# Editing an antibody Fv against a DUF1858 domain-containing protein

The target was a DUF1858 domain-containing protein from Fervidobacteriaceae: MSGNVYINENTSFEKIAEYFPYLIQPLLEKGIKVIVCGDVKWGTIGEEIEKMGLKKEDILKELNEIAQKNGGPVRSLKLDL

The starting Fv, numbered sequentially along each chain, was: VH: QVQLQESGPGLVKPSETLSLTCTVSGFSVGDHYWHWVRQAPGKGLEWLGVIYDDGGTDYNTPFTSRLTISVDTSKNQFSLKLSSVTAADTAVYYCARSYIGNLDHWGQGTLVTVSS VL: EIVLTQSPDFQSVTPKEKVTITCRASQSVQIMLHWYQQKPDQSPKLLIKHAKFLESGIPSRFSGSGSGTDFTLTINSLEAEDAATYYCQQGLRYPWTFGQGTKLEIK

Nothing was measured experimentally; all structures and binding effects are computational predictions.

## VH D54Y/VL Y94W

VH Asp54 in CDR-H2 formed a salt bridge with target Arg75, while VL Tyr94 in CDR-L3 lay against target Val74 and Arg75. For the D54Y/Y94W mutant, the predicted affinity declined. The complex could not be modeled reliably, but removing a carboxylate beside an arginine was a plausible cost. The starting design remained the running best.

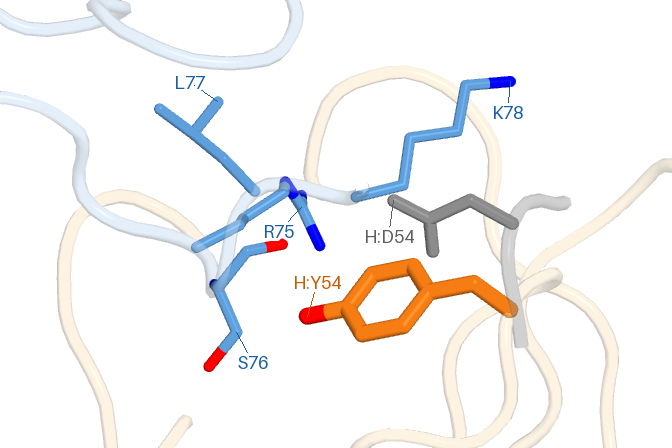
VH D54Y is shown near target Arg75, Ser76, Leu77 and Lys78, with the old side chain gray, the new one orange and target residues blue. These views use one predicted model apiece and draw its polar contacts as dashes; the discussion ignores those that don't recur across predictions.

## VH Y52E/D54W

VH Tyr52 and Asp54 both met target Arg75, one through packing and the other through charge. Modeling suggested that, upon Y52E/D54W, the binder lost affinity for the target. No dependable structure emerged. The acid at position 52 apparently could not make up for losing the original ring and salt bridge, and neither edit was kept.

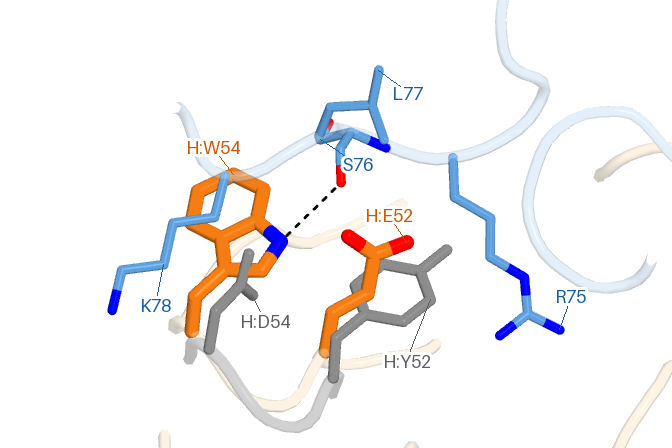
VH Y52E and D54W are shown with target Arg75, Ser76, Leu77 and Lys78.

## VH Y33R/Y52M/VL R93S

VH Tyr33 in CDR-H1 hydrogen-bonded to target Glu18 and Arg75, VH Tyr52 rested against that arginine, and VL Arg93 hydrogen-bonded to target Asn70. Mutant Y33R/Y52M/R93S behaved in the predictions as a severely compromised binder and was discarded. Its placement was uncertain. A new positive charge near target Arg75 may have been repulsive, although any of the edits could have contributed.

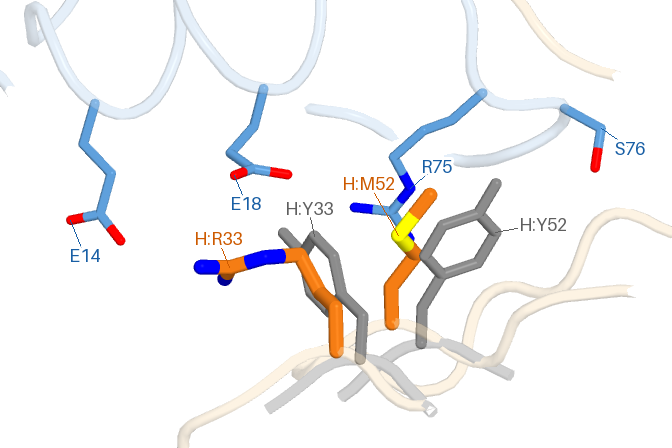
VH Y33R and Y52M appear with target Glu14, Glu18, Arg75 and Ser76.

## VH T57R/Y99I

VH Thr57 only grazed target Ser76, and VH Tyr99 in CDR-H3 brushed the target loop from Gly38 to Val40. Computationally, the binder carrying T57R/Y99I bound comparably to the running best. Both new side chains stayed marginal, which probably explained the tolerance. Target Glu18 lost its hydrogen bond to VH Tyr33 but gained one to the backbone of VH Ile100. The edits were not retained.

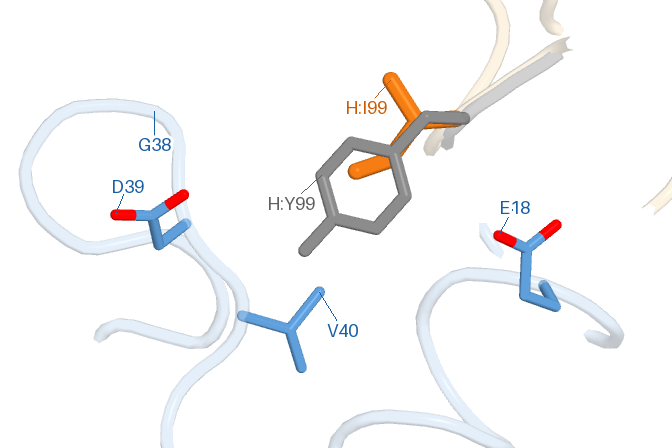
VH Y99I is drawn with target Glu18, Gly38, Asp39 and Val40.

## VH D58K/VL Q30D

VH Asp58 hydrogen-bonded to the side chain and backbone of target Ser76, and VL Gln30 in CDR-L1 to the backbone of target Tyr22 and Gln25. The predicted effect of D58K/Q30D was much weaker binding, so the starting design stood. No trustworthy geometry was available. Lysine cannot accept hydrogen bonds as aspartate does, nor can aspartate donate them like glutamine, so both sites may have suffered.

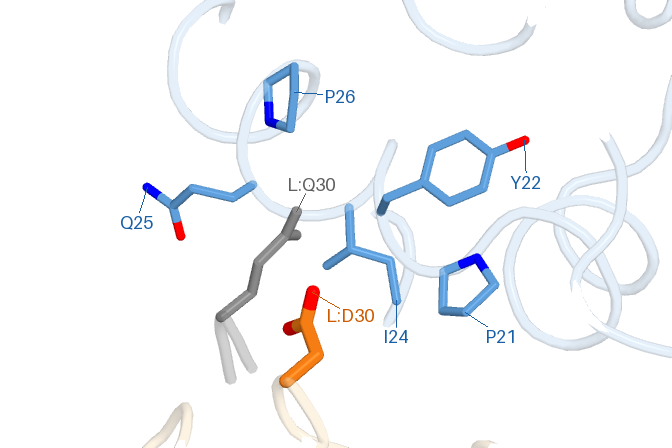
VL Q30D is shown beside target Pro21, Tyr22, Ile24, Gln25 and Pro26.

## VH Y52F/VL A51V

VH Tyr52 leaned on target Arg75, whereas VL Ala51 in CDR-L2 had no persistent target contact. For the Y52F/A51V mutant, the predicted affinity improved, and it became the running best. VH Phe52 preserved the packing, and VH Tyr33 now also lay against the arginine. VL Val51 still made no lasting contact. The hydroxyl at VH 52 therefore seemed dispensable, although the gain could not be assigned to either edit alone.

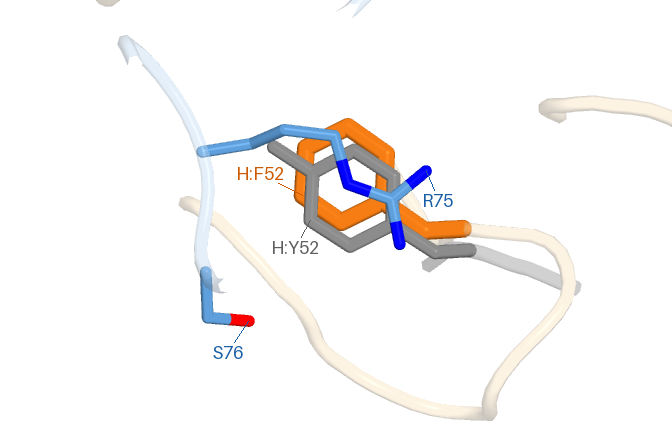
VH Y52F appears beside target Arg75 and Ser76.

## VH Y33D/VL F53T

VH Tyr33 contacted target Glu18 and Arg75, hydrogen-bonding to the latter, and VL Phe53 touched target Cys37. Modeling suggested that, upon Y33D/F53T, the binder gained affinity. VH Asp33 formed a salt bridge with target Arg75, while VL Thr53 had no steady partner. The new charge pair may have outweighed both the lost packing and a close approach of VH Asp53 to the like-charged target Glu18. Both edits were carried forward.

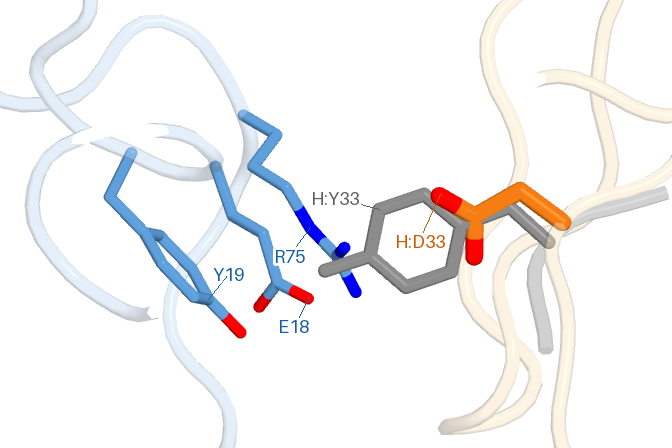
VH Y33D is drawn with target Glu18, Tyr19 and Arg75.

## VH F52Y/VL H50W/L92I

VH Phe52 contacted target Arg75, VL His50 met target Ile35, and VL Leu92 covered target Pro21 and Tyr22. Mutant F52Y/H50W/L92I was modeled as a poorer binder and was dropped. Each replacement kept those partners, and VL Trp50 also reached target Gly38 and Asp39. However, VH Ile100 lost contact with target Ile35 and Asp39, suggesting that the bulky indole competed for the same surface.

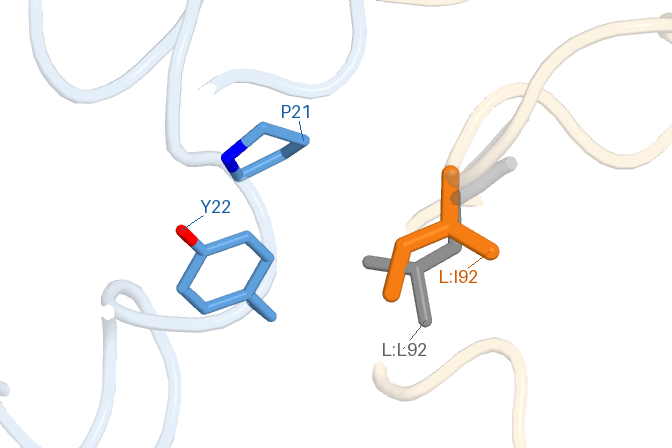
VL L92I is shown with target Pro21 and Tyr22.

## VH D54L/VL I31Y/K49P

VH Asp54 paired with target Arg75 and touched Lys78. VL Ile31 sat against target Ile24, and VL framework residue Lys49 skimmed target Gly38. Computationally, the binder carrying D54L/I31Y/K49P bound far less favorably than the running best and was rejected. Its binding mode was unresolved. A lost salt bridge, crowding by tyrosine and framework distortion by proline were all possible causes.

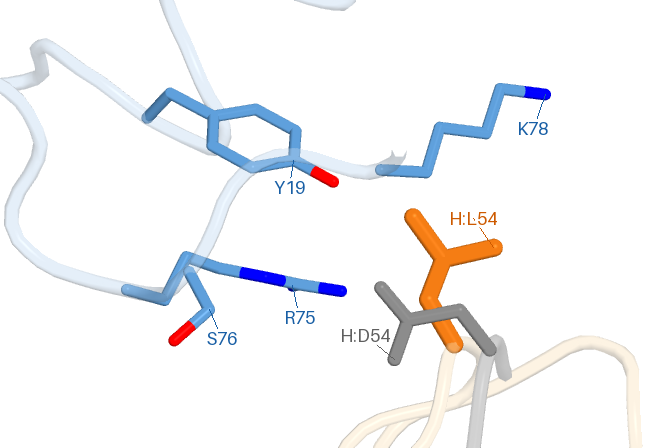
VH D54L appears with target Tyr19, Arg75, Ser76 and Lys78.

## VH F52Y/Y99T/VL Y94R

VH Phe52 lay against target Arg75, VH Tyr99 now hydrogen-bonded to target Asp39, and VL Tyr94 contacted target Val74. The expected effect of F52Y/Y99T/Y94R was weaker binding. VH Tyr52 kept its contact, but VH Thr99 disengaged and VL Arg94 only brushed target Val74 and Arg75. Threonine was perhaps too short, and arginine poorly suited to a positive neighbor. The running best was unchanged.

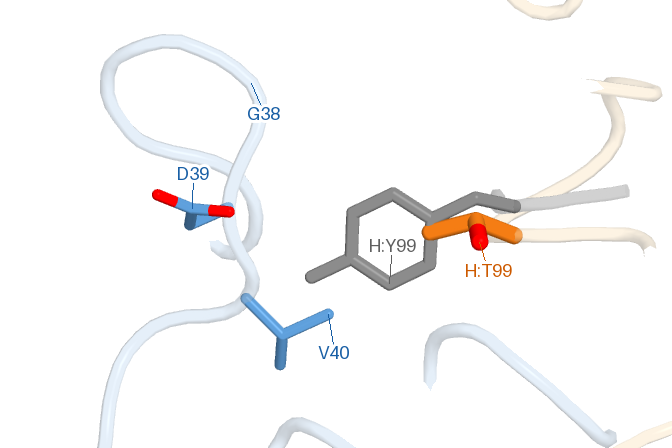
VH Y99T is drawn near target Gly38, Asp39 and Val40.

## VL Q30Y/M32V

VL Gln30 hydrogen-bonded to the backbone of target Tyr22 and contacted Gln25, while VL Met32 lightly touched target Pro21 and Ile24. For the Q30Y/M32V mutant, the predicted affinity held steady. VL Tyr30 spread across target Tyr22, Gln25 and Pro26 and hydrogen-bonded to Asn70, and VL Val32 settled against target Pro21. These additions may only have repaid the lost backbone bond. Neither edit was adopted.

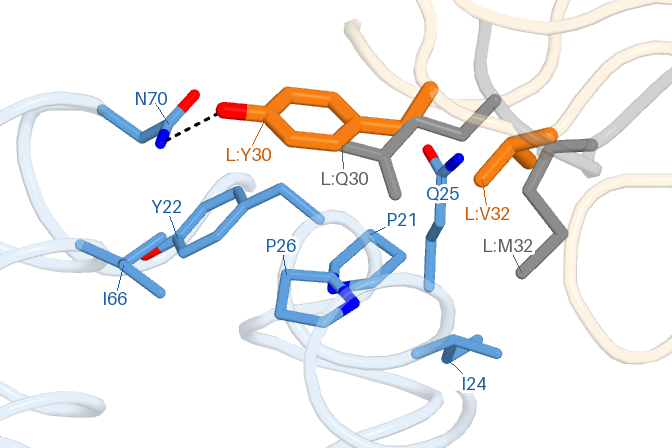
VL Q30Y and M32V appear among target residues including Pro21, Tyr22, Gln25, Pro26 and Asn70.

## VH D54E/VL H50F

VH Asp54 engaged target Arg75 and Lys78, and VL His50 rested on target Ile35. Modeling suggested that, upon D54E/H50F, the binder retained its affinity. VH Glu54 kept the salt bridge and added a hydrogen bond to target Tyr19. VL Phe50 contacted target Ile35 and Gly38, while VH Ile100 exchanged target Ile35 and Asp39 for Ala17. Gains and losses seemingly balanced, and the running best stayed in place.

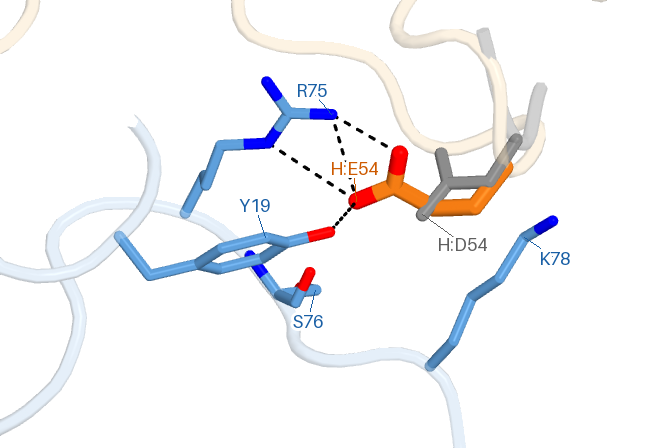
VH D54E is shown with target Tyr19, Arg75, Ser76 and Lys78.

## VH D54E/VL L92Q

VH Asp54 bridged to target Arg75, and VL Leu92 lay across the rings of target Pro21 and Tyr22. Mutant D54E/L92Q behaved computationally as a greatly compromised binder and was set aside. VH Glu54 made the same contacts as in the preceding mutant, but VL Gln92 scarcely reached the target. Since D54E had been tolerated alongside H50F, the likelier cause was a polar amide replacing leucine on a hydrophobic patch.

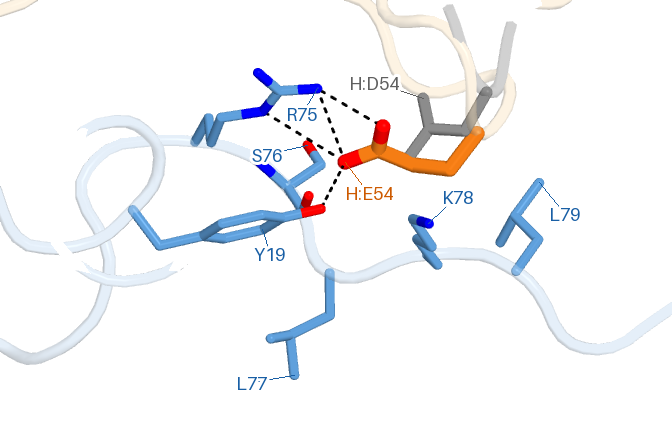
VH D54E is drawn with target Tyr19 and the stretch from Arg75 to Leu79.

## VH H32N/G56P/Y99R

VH His32 and Gly56 had no regular target partners, while VH Tyr99 hydrogen-bonded to target Asp39. Computationally, the binder carrying H32N/G56P/Y99R bound more favorably than the running best and replaced it.

VH Arg99 formed salt bridges with target Glu14 and Asp39. VH Pro56 fitted against target Ser76, Leu77 and Lys78, and VH Thr57 and Asp58 gained hydrogen bonds to that serine. VH Asn32 remained unengaged. Charge pairing and a stiffer CDR-H2 could both have helped, but their effects were not separated. There were apparent costs too, as VH Asp53 lost its bridge to target Arg75 and VH Asp33 now lay near target Glu18.

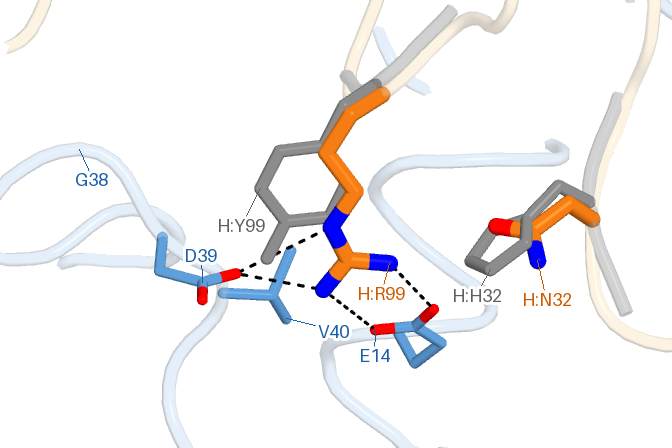
VH Y99R and H32N appear with target Glu14, Gly38, Asp39 and Val40.

## VH P56I/VL T53S

VH Pro56 contacted target Ser76 through Lys78, and VL Thr53 just reached target Gly38. The computed effect of P56I/T53S was weaker binding, and the edits were left behind. VH Ile56 missed target Leu77, VL Ser53 had no stable contact, and VH Thr57 and Asp58 lost their hydrogen bonds to target Ser76. This suggested that proline helped hold its neighbors in a bonding geometry.

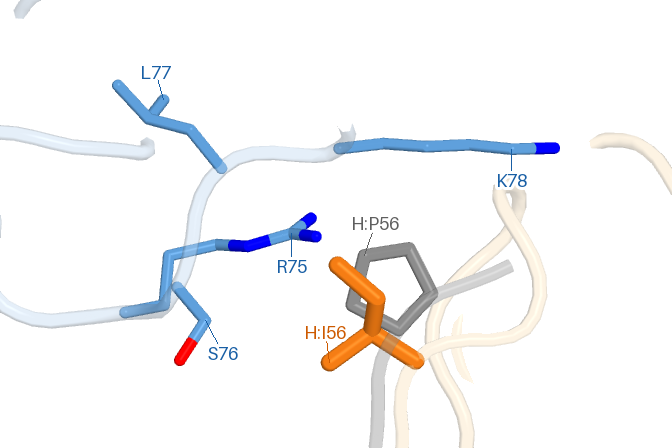
VH P56I is shown beside target Arg75, Ser76, Leu77 and Lys78.

## VH F52Q/P56E/I100Y

VH Phe52 and Pro56 lined the target loop from Arg75 to Lys78, while VH Ile100 nestled among target Ile35, Asp39 and Val40. For the F52Q/P56E/I100Y mutant, the predicted affinity fell sharply. No convincing arrangement of the complex was found. The polar replacements may have undone CDR-H2 packing, and tyrosine may have been too large for the isoleucine's site. None was kept.

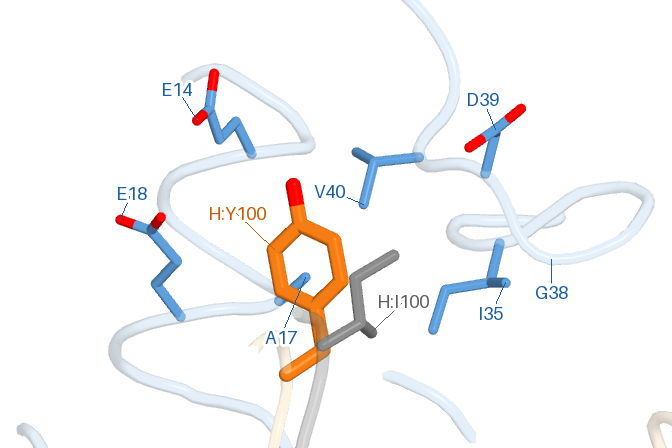
VH I100Y is drawn among target residues including Glu14, Glu18, Ile35, Asp39 and Val40.

## VH D33H/VL Q30M

VH Asp33 sat near the like charge of target Glu18, and VL Gln30 touched target Tyr22 and Gln25, bonding to the former's backbone. Modeling suggested that, upon D33H/Q30M, the binder kept about the same affinity. VH His33 hydrogen-bonded to target Glu18, but VL Met30 retained only packing with target Tyr22, and VL Ile31 lost target Ile24. Relief of repulsion may have been offset by the VL losses, and the mutant was not adopted.

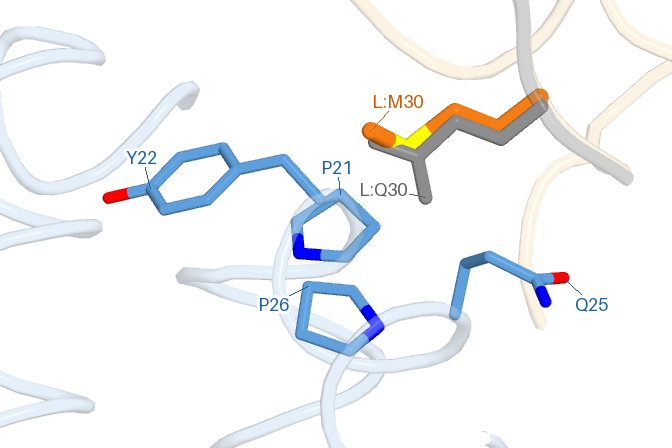
VL Q30M appears with target Pro21, Tyr22, Gln25 and Pro26.

## The final design

The best design overall carried VH H32N/Y33D/Y52F/G56P/Y99R and VL A51V/F53T. It was predicted to bind far better than the starting Fv, and its interface was modeled with confidence.

Its sequence was: VH: QVQLQESGPGLVKPSETLSLTCTVSGFSVGDNDWHWVRQAPGKGLEWLGVIFDDGPTDYNTPFTSRLTISVDTSKNQFSLKLSSVTAADTAVYYCARSRIGNLDHWGQGTLVTVSS VL: EIVLTQSPDFQSVTPKEKVTITCRASQSVQIMLHWYQQKPDQSPKLLIKHVKTLESGIPSRFSGSGSGTDFTLTINSLEAEDAATYYCQQGLRYPWTFGQGTKLEIK

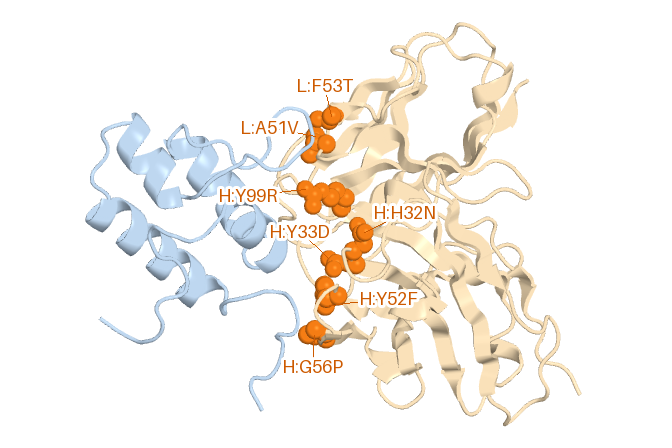
The whole final complex is shown with the target pale blue, the binder pale orange and side chains that differ from the start as orange spheres.

## What this target wanted from a binder

Along the target loop from Arg75 to Lys78, the predictions favored phenylalanine at VH 52, an acid at VH 54, proline at VH 56 and a hydrogen-bonding aspartate at VH 58. In CDR-H3, they favored arginine at VH 99 to pair with target Glu14 and Asp39, and kept isoleucine at VH 100 against target Ile35 and Val40. VH 33, lying between opposite target charges, accommodated aspartate or histidine.

On VL, the predictions favored leucine at 92 over target Pro21 and Tyr22, supported by Ile31, Arg93 and Tyr94. VL 30 tolerated glutamine, tyrosine or methionine, and larger rings at VL 50 brought no evident gain.

The predictions argued against removing the charge at VH 54 or the ring at VH 52, placing positive charges at VH 33, VH 58 or VL 94, and putting a polar side chain at VL 92. Because every mutant combined edits, these preferences remained inferences. Overall, predicted gains accompanied matched charges and preserved packing, while extra contact alone did not ensure improvement.